User: The target is an acyl-CoA thioesterase from Halobacteriales: MTATAPESRASVRLEESYTETSEVVMPTAGRGAPRYGRAGDAREAATNNLGRALGRWVLHRMDICGAIAARRFSRGQVVTAAIEGVDVHAPIDLGDIAVVTGYVYDIGHTSMDVRVDVRAERPGDGETRETASSDLTFVAIDADGESRPVPRLRCRSQREHDLMARGIDA

The starting design is a 74-residue minibinder: MKRIRLRSKGGLEEAGEILDEILLNNTPEEVVEIVKKHIKKHGLPFVSVEVEDEKETVELIRKNGKIKETLKEQ

Backbone model:
């Protein structure tokens, strides 16, 4: 019979959670195509018909990126527990590349605070601008859906300290 | 530039619906009414919306079944 593991948990660096995803803002899916098909196609109605990303589209992409960062940090399944804040500064236009970054900047016992930033990149000239940011809370869960402890958060480099400060000061 | 900050515990899809509606050209007063409608519709336990325009910020927080509205000038 092996002894119970020590109460200490492994630490994970902030940078190990750092995640970047990108996606082009596309026209409404299915326009001009046959309407017959899978029932799941109702979700494409969430995109703007006139060329701007919907708030729900942007929030969903931020949630995805944040969840990936939280999964990397906690090495397992996570769920979104709270939206601590979503700031929107500028619209994201059709054809822009939405570049989303996320990282864990603080933790509780089973929870993780994730900072997510969205930048829009124009396809013609490559200019980027900050368009949105969010502060999301994720909870690590086990296979039964019960919450589980997360690793301790470690910052070692100046970059990690700067990123942590940006998340806290949001 | 108008800044909109939304906070919510759970209800990611509901938060997205709120964002879709309040990101349009709405005054702070219109945003308050929209958020109140969604809080009642979805029964959300906590929603806070902060709308900052050139002159003022309106904050709306629901706690204990009551909605608190605060106006702050810049």
């Amino acid at each position: 019979m092996t002894a119970t593991a020590p109460e200490s948990r492994a630490s994970v660096r902030l940078e190990e959670s750092y995640t970047e995803t990108s996606e082009v803002v596309m026209p409404t899916a299915g326009r001009g195509a046959p309407r017959y098909g899978r029932a799941g196609d109702a979700r494409e109605a969430a995109t703007n018909n006139l060329g701007r990303a919907l708030g729900r589209w942007v929030l969903h992409r931020m949630d995805i990126c944040g969840a990936i960062a939280a999964r990397r940090f906690s090495r397992g399944q996570v769920v979104t527990a709270a939206i601590e804040g979503v700031d929107v500064h500028a619209p994201i236009d059709l054809g822009d590349i939405a570049v989303v970054t996320g990282y864990v900047y603080d933790i509780g016992h089973t929870s993780m605070d994730v900072r997510v930033d969205v930048r829009a990149e124009r396809p013609g000239d490559g200019e980027t601008r900050e368009t949105a940011s969010s502060d999301l809370t994720f909870v690590a869960i086990d296979a039964d859906g019960e919450s589980r402890p997360v690793p301790r958060l470690r910052c070692r480099s100046q970059r990690e300290h700067d990123l942590m400060a940006r998340g806290i000061d949001a | 530039m108008k800044r909109i900050r939304l906070r919510s515990k759970g209800g990611l899809e509901e938060a997205g619906e709120i964002l879709d509606e309040i990101l349009l050209n709405n005054t702070p007063e219109e945003v308050v009414e929209i958020v109140k409608k969604h809080i009642k519709k979805h029964g959300l336990p906590f929603v806070s919306v902060e709308v900052e325009d050139e002159k003022e910020t309106v904050e709306l927080i629901r706690k204990n079944g009551k909605i608190k509205e605060t106006l702050k000038e810049q």

Where is the site?

Expert: It centers on the target's strand from T80 to V88, with H89 just beyond, helical residues G55, R56, L59 and D63, and loop residues including R43 and L54. All structures and binding effects here are computed, not measured. The starting design has no reliable placement on the target.

User: The first step is binder K9->R with G10->I. Stronger binder, weaker binder, or no change?

Expert: No change is predicted. Even with both loop mutations, the binder's position is uncertain, so the start remains the running best.

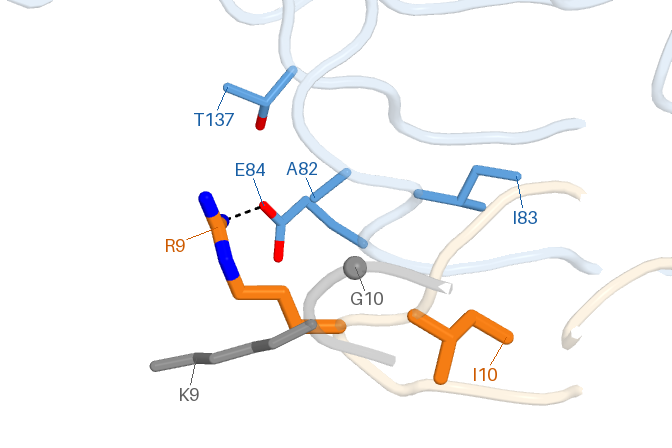
K9->R and G10->I near target A82, I83 and E84, with the old binder overlaid on the new pose, old side chains gray, new ones orange and target residues blue. The close-ups each come from a single predicted structure, whose polar contacts are dashed; the discussion ignores those that don't recur across predictions.

User: After I4->V, does it bind more or less avidly?

Expert: Apparently neither; predicted binding looks unchanged. V4, in the binder's first strand, makes a backbone hydrogen bond with target V88, but without an overall gain the mutation is dropped.

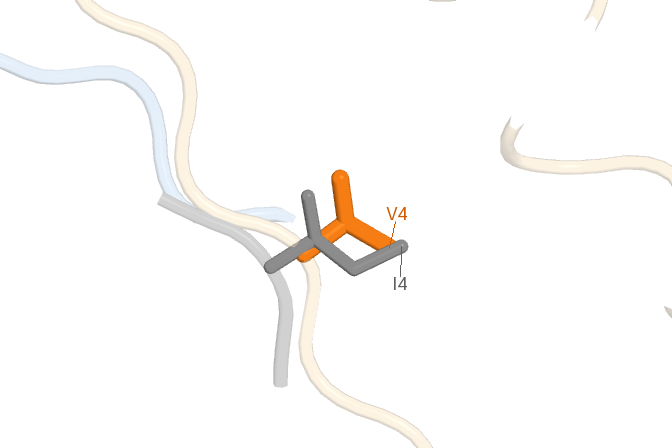
I4->V, with no target residue close enough to draw.

User: What do K9->R and S48->E do together?

Expert: They leave computed binding unchanged. Altering the loop and second strand still yields no dependable pose.

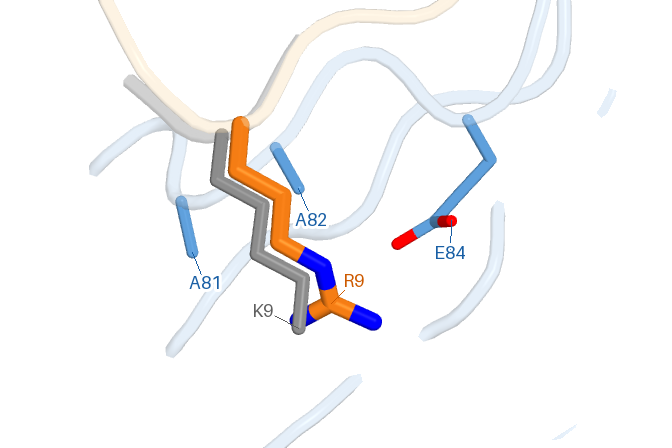
K9->R near target A81, A82 and E84.

User: How would you sort K9->R alone?

Expert: Under no predicted change. Placement stays unresolved, and the start is still the running best.

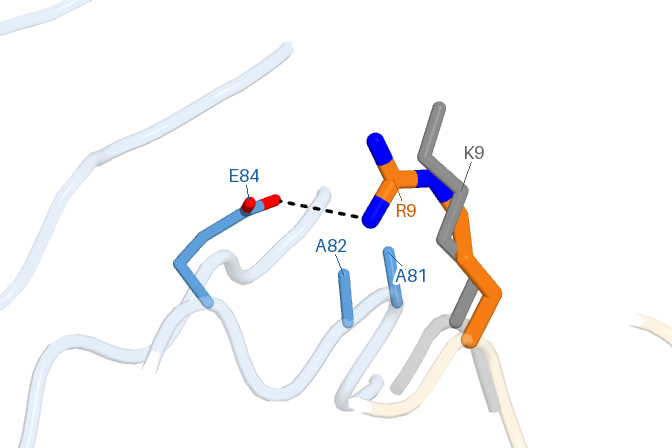
K9->R beside target A81, A82 and E84.

User: Is binding more or less avid after S8->A and G10->I?

Expert: More avid, the predictions suggest. The binder now settles against the target strand, its loop making backbone hydrogen bonds from A8 to target E84 and from I10 to target I83. Replacing flexible glycine may help order the loop, but G10->I brings no gain alongside K9->R, and S8->A is untested alone. The pair becomes the running best.

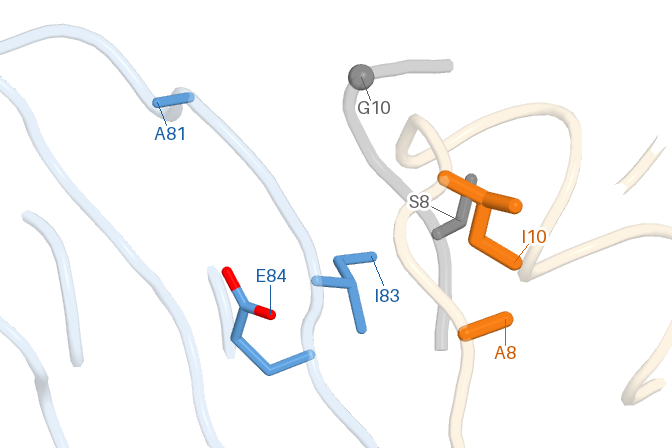
S8->A and G10->I near target A81, I83 and E84.

User: Explain what R3->F with L23->Q does.

Expert: It impairs predicted binding. In the running best, binder R3 on the first strand grazes target V88 and H89, while L23 on the first helix rests against V88. The variant has no reliable pose. Polar glutamine may suit that nonpolar contact poorly, though this step doesn't separate the mutations.

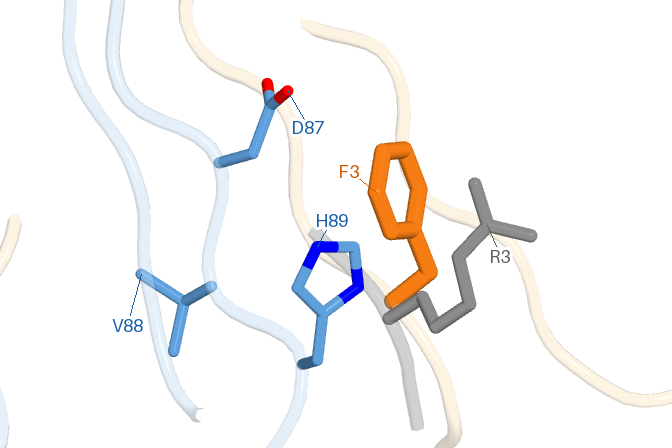
R3->F near target D87, V88 and H89.

User: Is F46->H stronger, weaker or the same?

Expert: The same, as modelled. Neither side chain at this binder loop position keeps contact with the target, and F46 stays.

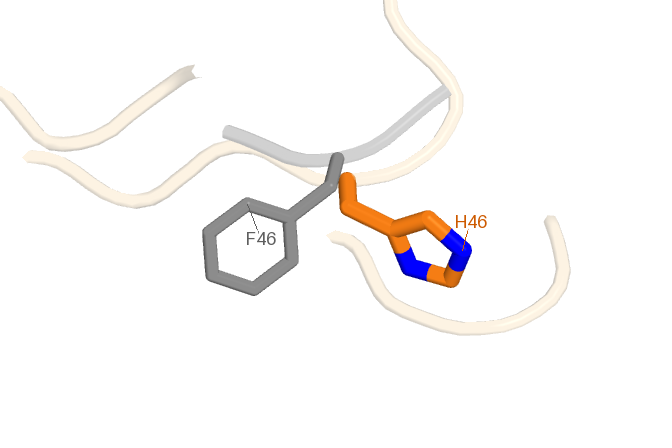
F46->H, with no target residue within drawing range.

User: Does L12->V make binding more or less avid?

Expert: Neither, by prediction. On the binder's first helix, L12 lies against target L59, D63 and I83. The shorter valine keeps D63 and I83 but loses L59, while binder R3 gains contact with target H89. The running best stands.

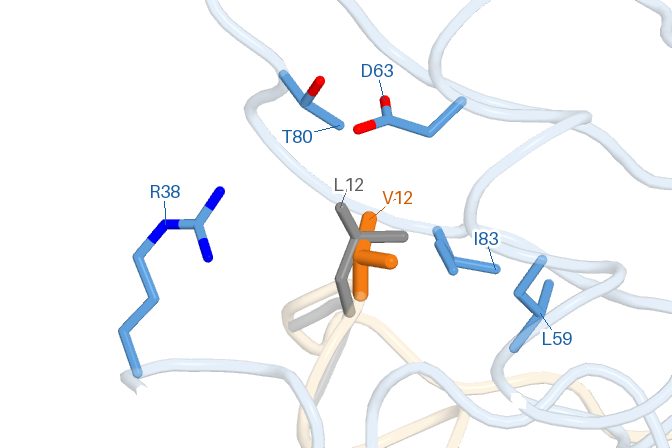
L12->V among target L59, D63, T80 and I83.

User: What is the effect of A8->V with L12->E?

Expert: It greatly impairs computed binding. The pose becomes uncertain, and with it binder A8's bond to target E84 and L12's packing. Glutamate may be repelled by target D63 and poorly accommodated by nonpolar L59 and I83; branched valine could also strain the loop.

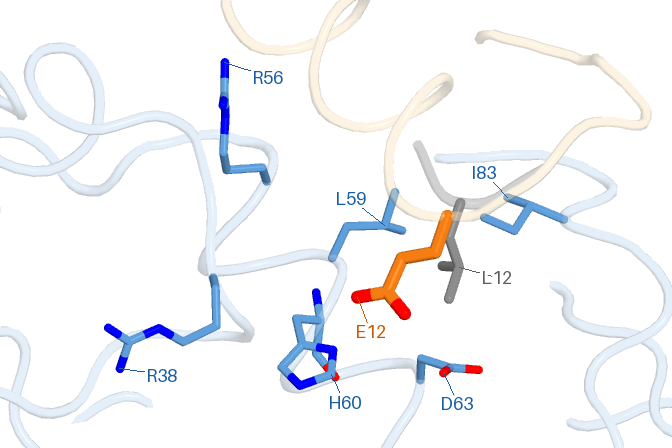
L12->E near target L59, D63 and I83.

User: Which bin takes K9->R with L12->V?

Expert: Stronger binder, as predicted, and the new running best. Binder K9 simply lies against target E84, whereas R9 forms a salt bridge with it and also reaches A82. Binder V12 keeps target I83 and trades L59 and D63 for T80, while binder R3 gains target H89. Since L12->V alone is neutral, arginine's charge pairing probably makes the difference here. Its lack of effect earlier suggests that it needs an already positioned loop.

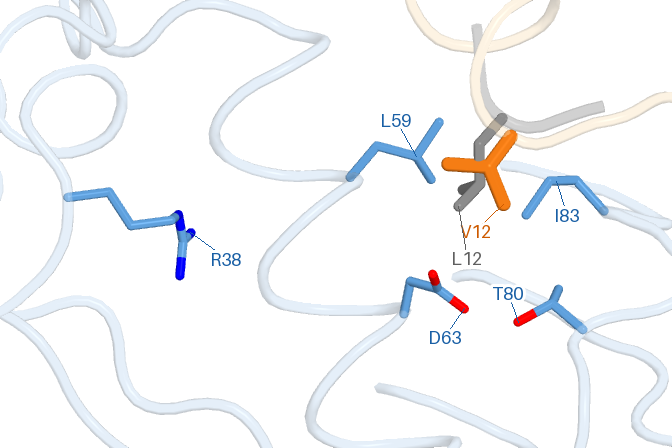
L12->V beside target L59, D63, T80 and I83.

User: More or less avid after R3->F alone?

Expert: More avid, it seems from the prediction, so F3 is carried forward. Binder R3 touches target H89, while phenylalanine covers both D87 and H89, plausibly because its flat ring offers a broader surface. This casts suspicion on L23->Q in the earlier pair, although the background differs.

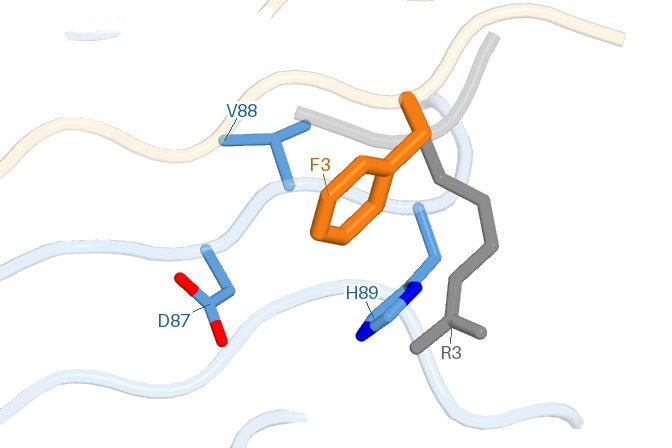
R3->F beside target D87, V88 and H89.

User: What do L6->M and D20->E do to binding?

Expert: They impair it in the model. Binder strand position 6 keeps its backbone bond to target V86. On the binder's helix, E20 retains D20's salt bridge to target R56 and touches L54, but loses the packing against R56 and the hydrogen bonds to the G55 and R56 backbone. Binder F3 also loses target D87. Glutamate may be too long for those bonds, though methionine could contribute.

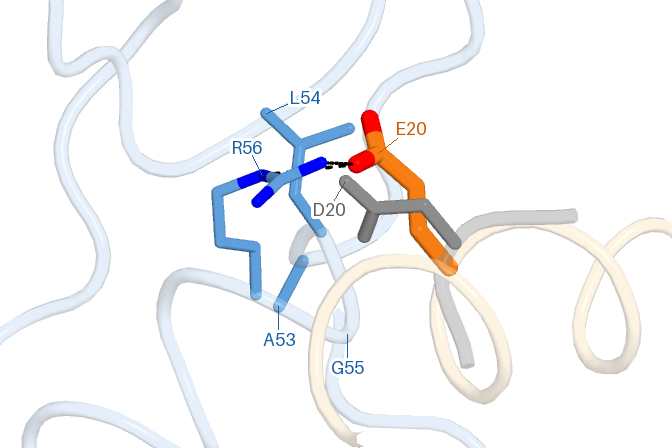
D20->E near target L54, G55 and R56.

User: Sort F3->P with N25->A: stronger, weaker or unchanged?

Expert: Much weaker, by prediction. Beforehand, binder F3 lies on target D87 and H89, and loop residue N25 brushes target L50 and R52; afterward, no placement is dependable. Proline removes the aromatic ring and may distort the strand, but its effect isn't isolated.

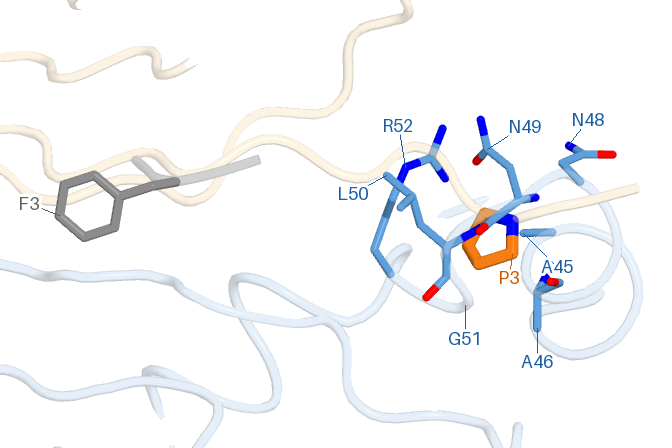
F3->P, overlaid on the earlier design's pose, near target N48, N49, L50 and R52.

User: After E17->D and L23->F, is binding more or less avid?

Expert: Far less avid, as computed. In the binder's first helix, E17 only skims target R56, while L23 meets target V88. The variant loses its defined pose. Phenylalanine might crowd V88, or aspartate might weaken the helix.

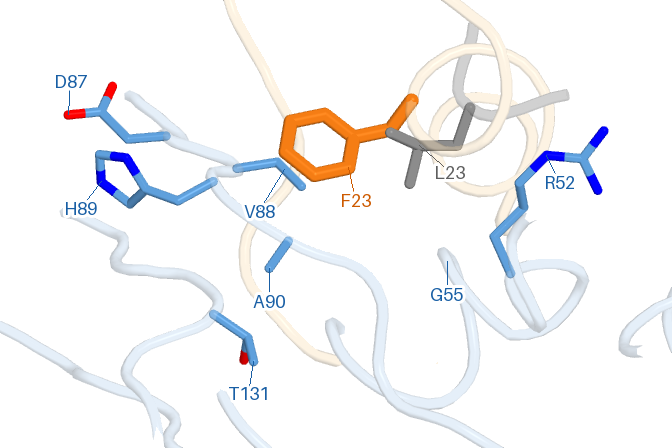
L23->F, overlaid on the earlier design's pose, near target G55, V88 and H89.

User: Explain the effect of V31->A with I34->V.

Expert: It enhances predicted binding, and both mutations join the running best. These positions in the binder's second helix have no lasting target contact before or after, so direct contacts don't explain it. Elsewhere, binder L6, V12 and L19 gain packing against target V86, L59 and V88 respectively, while binder R7 loses target G85. Smaller side chains may let the binder's fold settle differently.

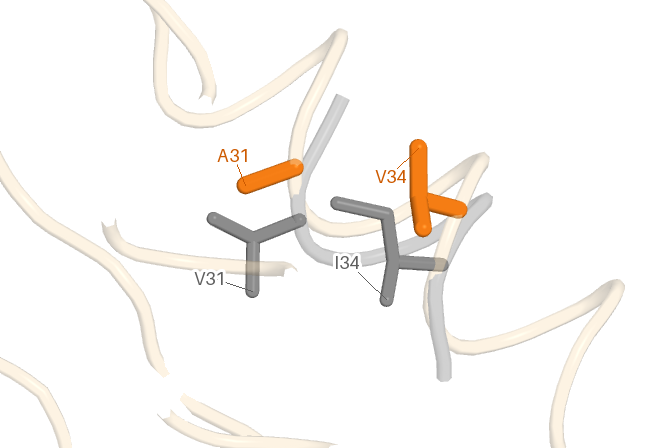
V31->A and I34->V, with no target residue near enough to show.

User: Where does H38->M with K63->E fall: stronger, weaker or no change?

Expert: No change is expected. These binder positions, in the second helix and third strand, make no persistent target contact in either form. Neither mutation is kept.

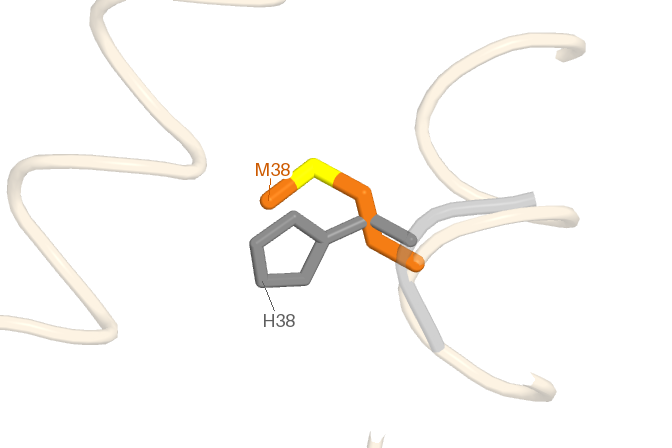
H38->M, with no target residue close enough to appear.

User: Does it bind more or less avidly with R5->K and L19->M?

Expert: Far less avidly, the prediction suggests. Binder R5 forms a salt bridge from the first strand to target D87, and helical L19 nestles among target G55, L59, V86 and V88. The variant cannot be placed reliably. Charge and nonpolar character are preserved, so shape probably matters at one or both positions.

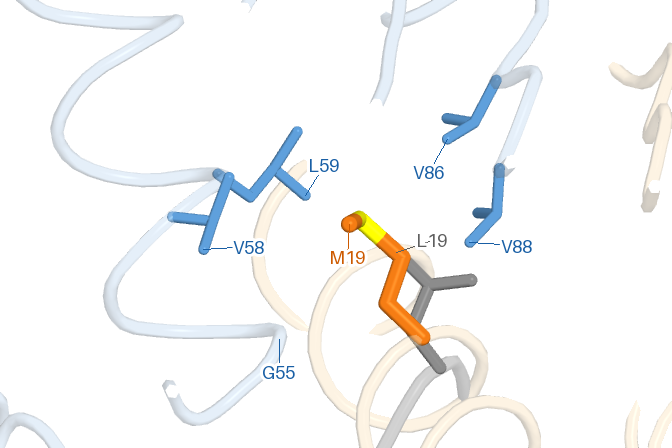
L19->M among target G55, L59, V86 and V88.

User: Which design is best overall?

Expert: The one carrying R3->F, S8->A, K9->R, G10->I, L12->V, V31->A and I34->V. It is predicted to bind far better than the start, with a confidently modelled interface.

Its sequence is: MKFIRLRARIGVEEAGEILDEILLNNTPEEAVEVVKKHIKKHGLPFVSVEVEDEKETVELIRKNGKIKETLKEQ

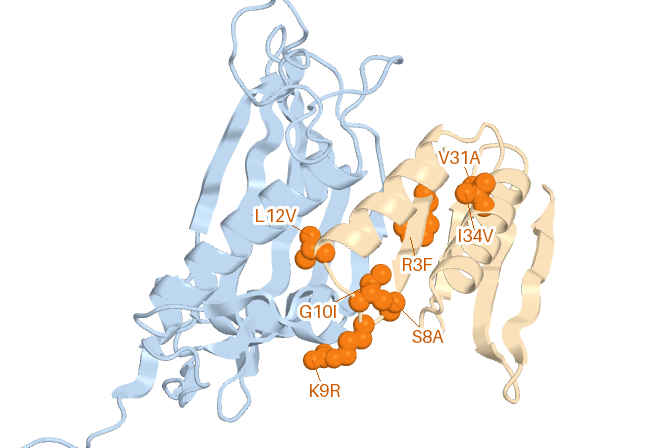
The final complex, with the target pale blue, the binder pale orange and side chains that differ from the start as orange spheres.

User: What does this target want from a binder?

Expert: The predictions favor backbone pairing along its strand: binder I4, L6, A8 and I10 bond to target V88, V86, E84 and I83 respectively. Around these, they favor an aromatic ring at binder position 3 against target D87 and H89, and arginines facing acids, with binder R5 and R7 at target D87 and binder R9 at target E84.

On the binder's first helix, they favor aliphatic side chains, V12 against target L59 and I83, and L19 against target L59, V86 and V88. Acids complete this face: binder E13 pairs with target R43, and the short D20 engages target R56 and the G55 backbone. Smaller residues at binder 31 and 34 appear to help together, indirectly.

The predictions caution against binder proline at 3, an acid at 12, a longer acid at 20, and replacing R5, L19 or L23, although each warning comes from paired mutations and remains an inference.